A minibinder for a Frankia DUF2314 protein

We began with a 93-residue minibinder that sat with its sheet and first helix against the target, a DUF2314 domain-containing protein from Frankia. Every structure and outcome here was computed, and none was measured in a laboratory.

The target sequence was: MARDQAVFAARSRLVDVRRRFLGRDLPPLGTLIVRHQVAVPDGAEWPWALVSSWQHATLLGGRSLNDGAHPSVAHIRMGRPLRIRSADVVDWAIIDARGEIVEGAWTRRLRAPADTTA

The starting binder was: SIRERLRRLYAKLRRRFGGNPIVFLFPQPGAEEPDIVIDIKARNGFIMFVVSPEGILRVYHENGRKAELSLAEAGLSEDDAIVDYIDRVVRAS

Predicted complex (target, then binder):
Amino acid sequence: MARDQAVFAARSRLVDVRRRFLGRDLPPLGTLIVRHQVAVPDGAEWPWALVSSWQHATLLGGRSLNDGAHPSVAHIRMGRPLRIRSADVVDWAIIDARGEIVEGAWTRRLRAPADTTA
Amino acid sequence: SIRERLRRLYAKLRRRFGGNPIVFLFPQPGAEEPDIVIDIKARNGFIMFVVSPEGILRVYHENGRKAELSLAEAGLSEDDAIVDYIDRVVRAS
């Protein structure tokens, strides 16, 4: 319930976030990060990534800010390049020049859902 | 404060590397204090530097190469020394 509301709030704003990212209409010297869902056996993980490109509406390029915990996502490692489908984005945050989140982070206090159908 | 330190680090990194260096606080799940993340453009791609609240500096290269050191043990407790270290890593890559 609270998770679905937070993800919906984040996702409903993605078109505007992309427009602002591409138009450099973030705060001056601003940085964009996204949280995305990756499937693992019996669940999901929600790593963050630093966004470096978003030329197509459906595909973001970035570098991971987390290590994947499950062995099936060993390719997700901090600092490593990632390609992220926009359909998998569950949240985003805009960070200003002082390093502080000034918009987004709707899921900041939430975890990825555990699969309850073992 | 951590925010004052971040502001000072940003200024030093901007002076050293120019442009708009990426420096931010990144909260970790379950942690009381955030990491400081610094992402610097190098010749062969970006290098991510992460300073933990415990004073551990971790270095992550795009190709998967990693390094880890204690700031205290390495004599890098001062921010100027950290910036000098980052500069050396960037130039060596």

The binder's first strand ran beside a target loop, with a backbone hydrogen bond from binder Leu25 to target Gly99. Binder Ile22, Phe24 and Phe26 faced a largely nonpolar target surface that included Trp48, Leu65 and Ile95. Salt bridges joined binder Asp39 to target Arg63, and binder Arg3 to target Glu100. Each round edited the best binder so far, which we will call the baseline.

Round one tried p.Phe24Met, and predicted affinity decreased relative to the baseline. The phenylalanine had rested against target Leu65, Ile95 and Gly99. Methionine kept the first two and reached target Leu50, but let go of Gly99. A flexible chain may have settled less well on this patch than the rigid ring, and Phe24 stayed.

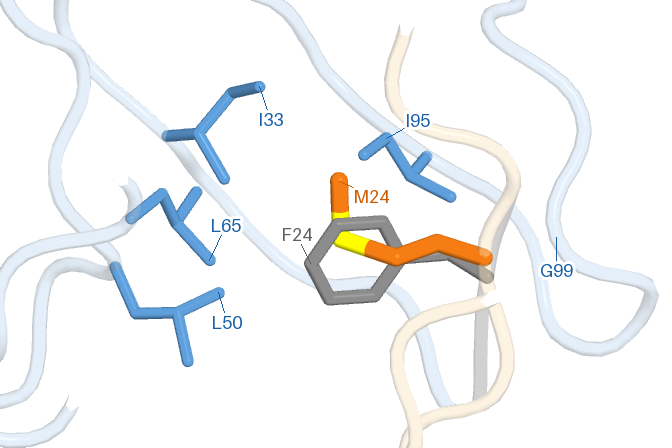
The edit p.Phe24Met, with the old side chain in gray, the new one in orange, and target residues including Leu50, Leu65 and Ile95 in blue. In every panel, a dashed line is a polar contact in that particular model; the text goes by what most predictions agree on, which may be fewer bonds.

In round two, p.Tyr10Gln and p.Asn63Ser together were predicted to make a better binder. On the binder's first helix, Tyr10 had only grazed target Leu29 and Ala97, whereas Gln10 hydrogen-bonded to the Ala97 backbone and lay against target Arg98. Binder loop position 63 scarcely reached target Arg80, before or after.

The pose also shifted. Binder Arg14 gained a hydrogen bond to the target's Ala97 backbone, binder Arg7 replaced Arg3 as the partner of target Glu100, and binder Phe24 left target Leu65. A better anchored helix was a plausible explanation, though neither edit was tested alone. Both entered the baseline.

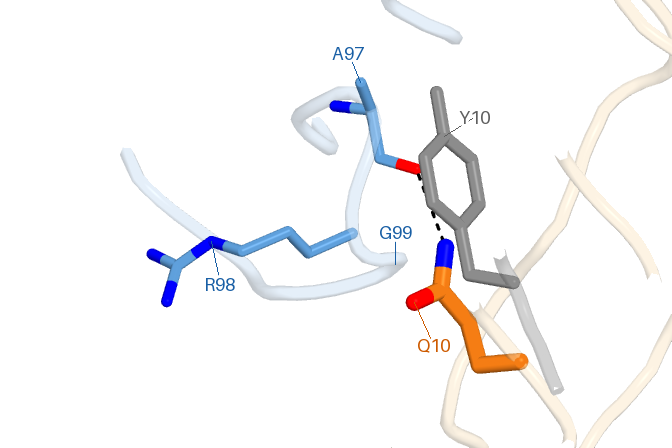
The edit p.Tyr10Gln beside target Ala97, Arg98 and Gly99, with the old binder laid onto the new pose.

Round three, p.Phe24Gly, was expected to weaken the complex greatly. In this baseline, binder Phe24 lay against target Gly99 and Glu100 and shared a backbone hydrogen bond with Gly99. Glycine hardly met that loop, and the binder moved, although its Leu25 took up the backbone pairing. Losing nonpolar cover and loosening the strand probably both mattered. The edit was dropped.

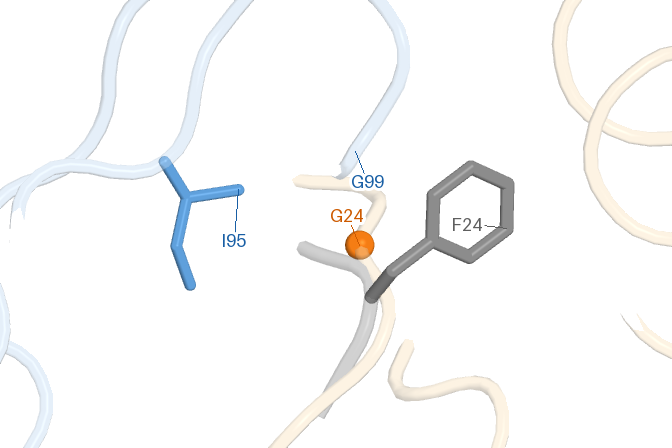
The edit p.Phe24Gly near target Ile95 and Gly99, with the old binder laid onto the new pose.

In round four, p.Arg7Ala with p.Asp39Asn severely hindered predicted binding. Alanine gave up the helix's salt bridge to target Glu100. On the binder's second strand, asparagine still touched target Leu50 but, being neutral, lost the bridge to target Arg63, and the pose shifted. Binder Arg3 picked up target Glu100, which hinted that Asp39 was harder to replace, but the pair could not establish that. Neither edit was kept.

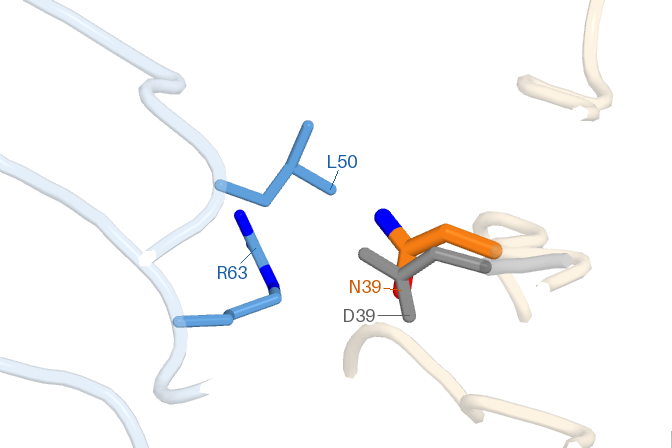
The edit p.Asp39Asn with target Leu50 and Arg63.

Round five modified the binder through p.Phe24Tyr, and its computed affinity fell sharply. Tyrosine kept target Gly99 and met target Leu50 and Ile95 in place of Glu100, while binder Arg14 stopped resting on target Leu29 and Ala97. The added hydroxyl may have been costly to bury among nonpolar neighbors. The baseline stood.

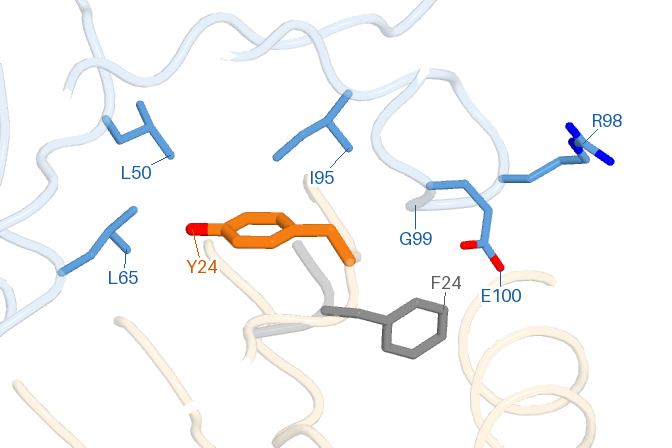
The edit p.Phe24Tyr among target Leu50, Leu65, Ile95 and Gly99.

Round six tried p.Phe46His, and predicted affinity increased. On the binder's third strand, phenylalanine had simply leaned on target Arg63. Histidine preserved that contact and added a hydrogen bond, as an unprotonated ring nitrogen can with arginine, which likely explained the gain. Elsewhere, binder Arg3, Leu6 and Ile22 regained target Glu100, Gly99 and Thr31, respectively. This became the baseline.

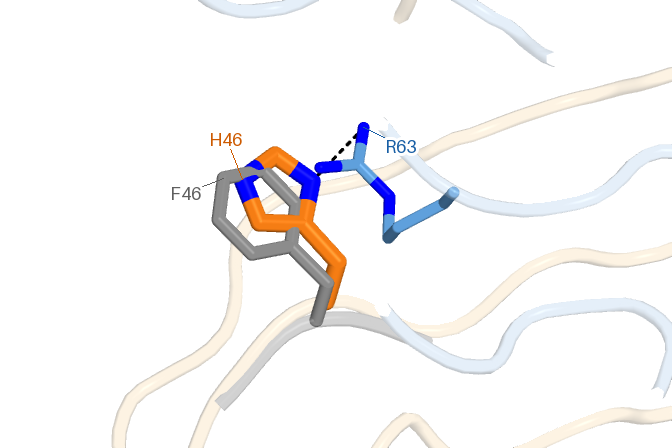
The edit p.Phe46His with target Arg63.

In round seven, p.Gly64Asp was predicted to leave binding about the same. The glycine, on the binder's fifth strand, had only skimmed target Arg80. Aspartate lay against that arginine and formed a salt bridge, but binder Glu62 lost its backbone hydrogen bond to the same residue. One interaction seemed to have been traded for another, and Gly64 stayed.

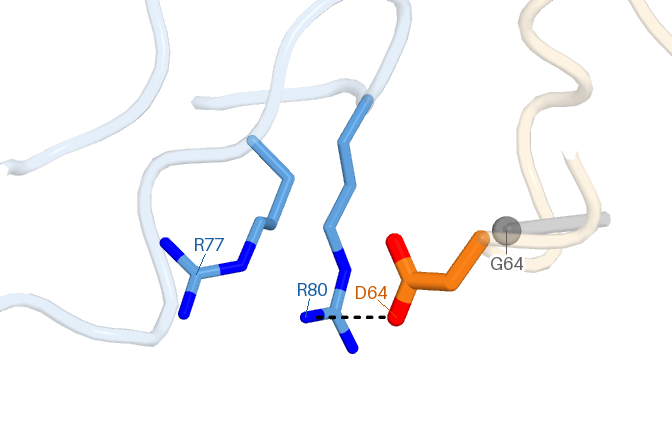
The edit p.Gly64Asp with target Arg77 and Arg80.

Round eight, p.Pro27Arg, was expected to weaken the complex. The proline, in a loop just beyond the binder's first strand, had nestled against target Ile101, whereas arginine found no lasting partner. The pose shifted, parting binder Leu6 from target Gly99 and binder Ile22 from target Thr31. Proline probably supplied both a compact nonpolar contact and a stiff loop, and it was retained.

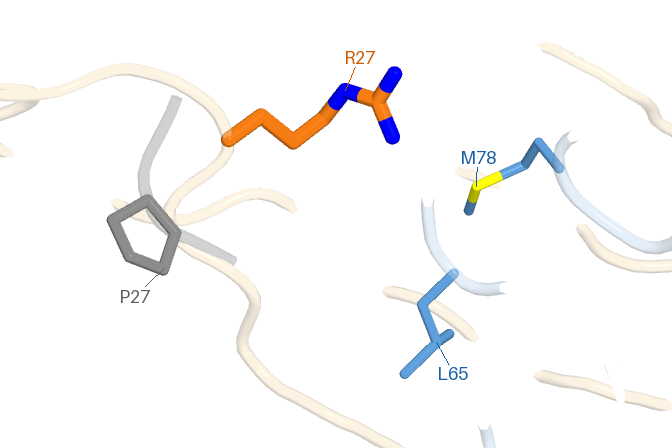
The edit p.Pro27Arg with target Leu65 and Met78, the old binder laid onto the new pose.

In round nine, p.Ile22Glu with p.His46Gln strongly hindered modelled binding. Isoleucine had covered target Thr31 and Leu50, and glutamate offered only a hydrogen bond to Thr31. Glutamine stayed against target Arg63 but lacked histidine's hydrogen bond. A charge beside the nonpolar patch, the missing bond, or both could have been responsible. Both edits were discarded.

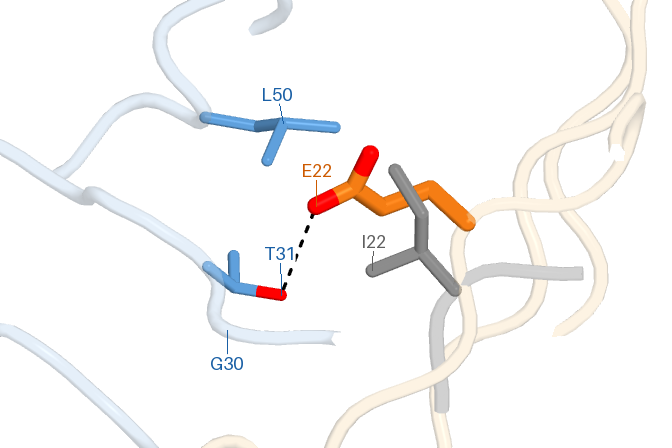
The edit p.Ile22Glu with target Gly30, Thr31 and Leu50.

Round ten modified the binder through p.Phe24Val and p.Tyr60Ser, and predicted affinity held roughly steady. Valine kept target Ile95 and Gly99 but lost target Leu65, which binder Val37 now touched. On the fourth strand, serine maintained tyrosine's contact with target Met78 and added a hydrogen bond to its backbone. Valine, nonpolar and well suited to strands, may have sufficed, or serine may have offset a loss. The baseline did not change.

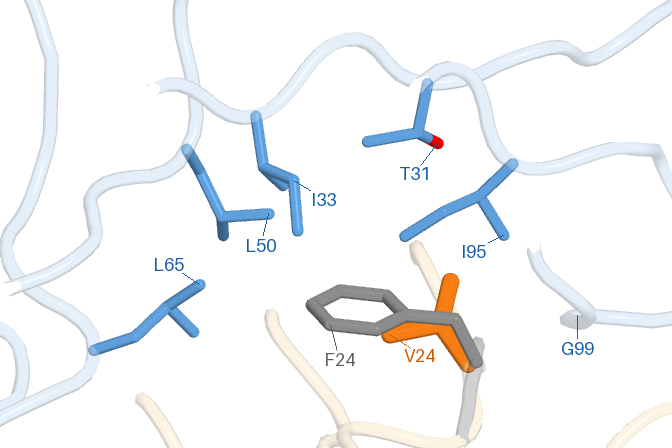
The edit p.Phe24Val among target Leu50, Leu65, Ile95 and Gly99.

Round eleven tried p.Leu6Val, and computed affinity decreased. Leucine had reached from the binder's first helix to target Gly99, while the shorter valine merely brushed target Arg98. Binder Gln10 also came away from that arginine, and binder Arg14 lost its hydrogen bond to target Ala97. The helix apparently sat better with a longer side chain here, and Leu6 stayed.

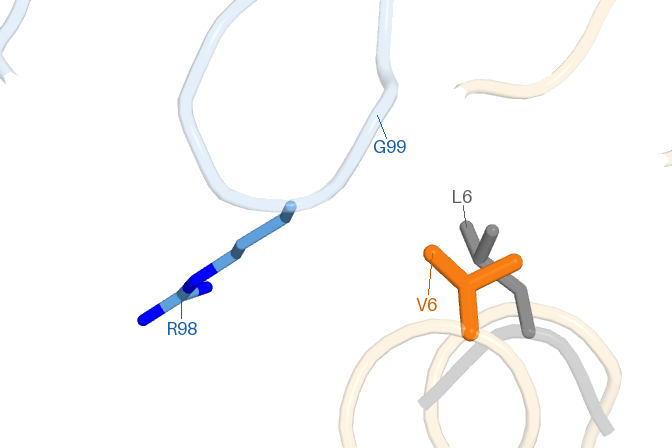
The edit p.Leu6Val with target Arg98 and Gly99.

In round twelve, p.Ser63Asp was predicted to give an essentially unchanged binder. Like serine, the aspartate in this binder loop hardly reached target Arg80, so the opposite charges made no salt bridge. Binder Glu62 gained contact with target Arg63, and binder Arg14 lost its bond to target Ala97. The edit was not carried forward.

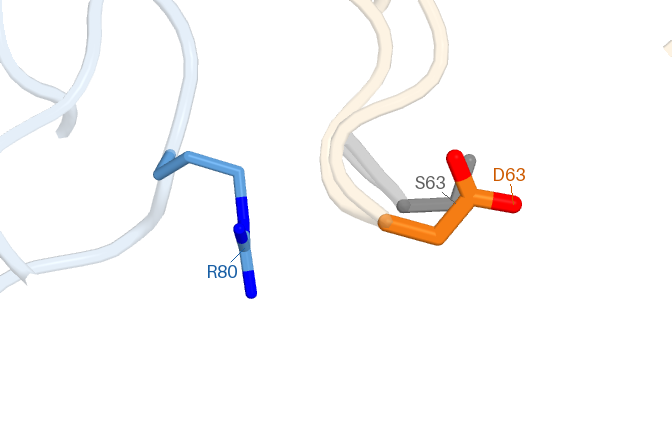
The edit p.Ser63Asp with target Arg80.

Round thirteen, p.Ser63Trp, was expected to leave the complex about as stable as before. Even this large ring made no more than serine's glancing contact with target Arg80, suggesting that the position lay at the fringe of the interface. Binder Arg14 again lost its hydrogen bond without evident cost. Serine remained.

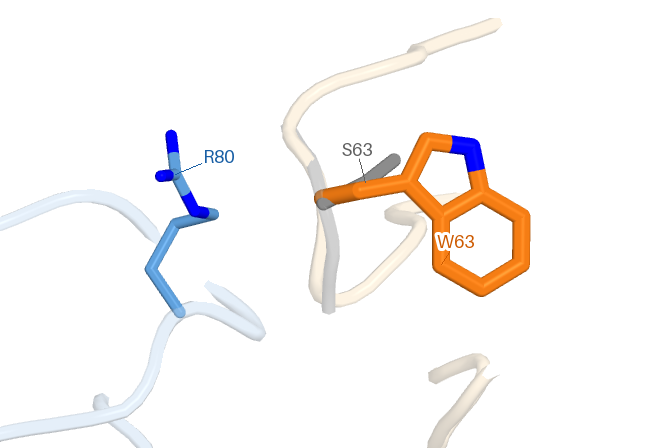
The edit p.Ser63Trp with target Arg80.

In round fourteen, p.Phe24His greatly hindered predicted binding. Histidine touched target Leu65, Ile95 and Gly99 just as phenylalanine had, so those contacts did not explain the result. Binder Lys66 came near the like-charged target Arg77, and binder Arg14 lost its hydrogen bond. As with tyrosine, though, the likelier cost was burying polar atoms on a greasy surface. The edit was rejected.

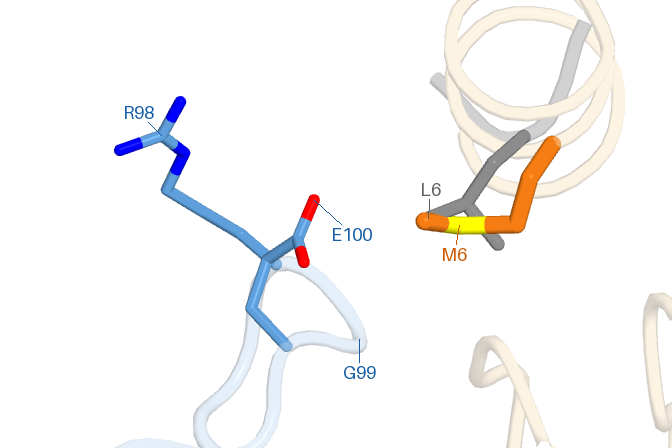
The edit p.Phe24His among target Leu65, Ile95 and Gly99.

Round fifteen modified the binder through p.Leu6Met, and its modelled affinity held about steady. Methionine lay against target Gly99 as leucine had, with no changes elsewhere. Unlike valine, it was long and comfortable in a helix, which may have let it stand in. Leucine stayed in the baseline.

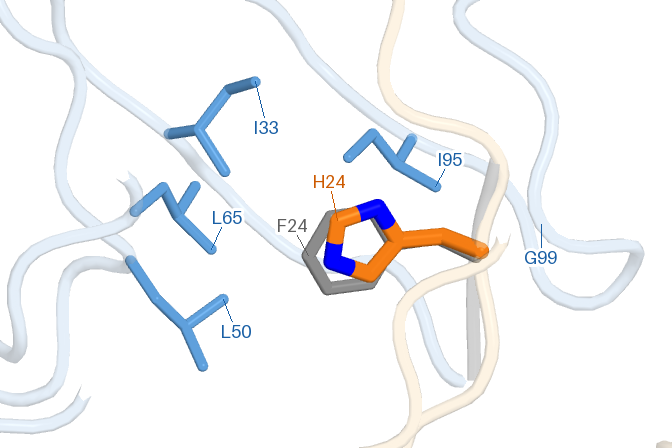
The edit p.Leu6Met with target Arg98, Gly99 and Glu100.

The two preceding accounts, captions included, belong in the opposite order: p.Leu6Met was round fourteen and p.Phe24His was round fifteen. Both were compared with the same baseline.

Round sixteen tried p.His61Met, and predicted affinity roughly matched the baseline. On the binder's fourth strand, both side chains only skirted target Gly79 and Arg80, so there was probably little to gain or lose. Binder Phe24 picked up target Leu50 without clear benefit, and the edit was set aside.

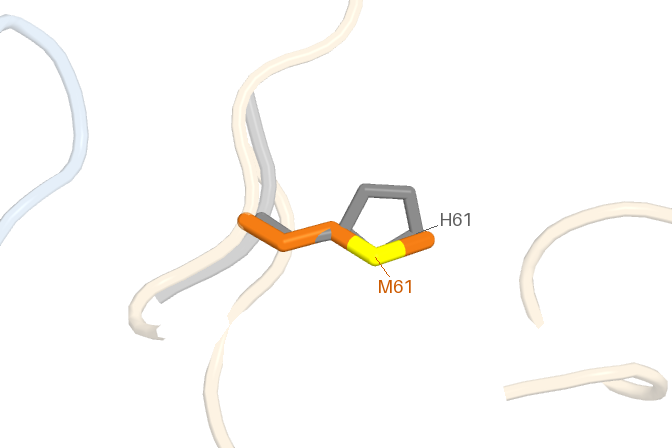
The edit p.His61Met, with no target residue close enough to be drawn.

The best design overall was therefore the one from round six, carrying p.Tyr10Gln, p.Phe46His and p.Asn63Ser. It was predicted to bind far better than the start, and its interface was modelled with confidence.

Its sequence was: SIRERLRRLQAKLRRRFGGNPIVFLFPQPGAEEPDIVIDIKARNGHIMFVVSPEGILRVYHESGRKAELSLAEAGLSEDDAIVDYIDRVVRAS

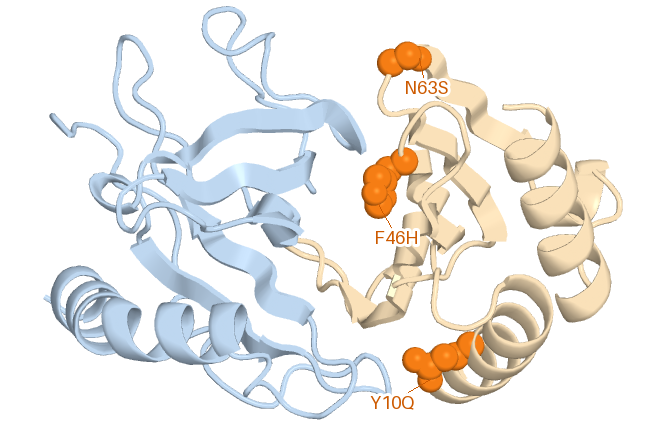
The whole final complex, with the target in pale blue, the binder in pale orange, and side chains that differ from the start as orange spheres.

So what did this target want? The predictions favored a binder strand paired through its backbone with target Gly99 and lined with nonpolar side chains: Ile22 on target Thr31 and Leu50, Phe24 on target Leu65 and Ile95, Phe26 on target Trp48, and Pro27, just beyond, on target Ile101. Around target Arg63, they favored a hydrogen-bonding histidine at binder position 46 and probably the negative charge of binder Asp39. On the binder's helix, they favored leucine or methionine at position 6, and possibly a glutamine at 10 to reach the target's backbone.

Binder positions 61, 63 and 64 tolerated the edits tried. What the predictions advised against in the binder was glycine, a polar ring or, less severely, methionine at 24, valine at 6, and arginine at 27, with added caution about placing a charge at 22 or removing those at 7 and 39.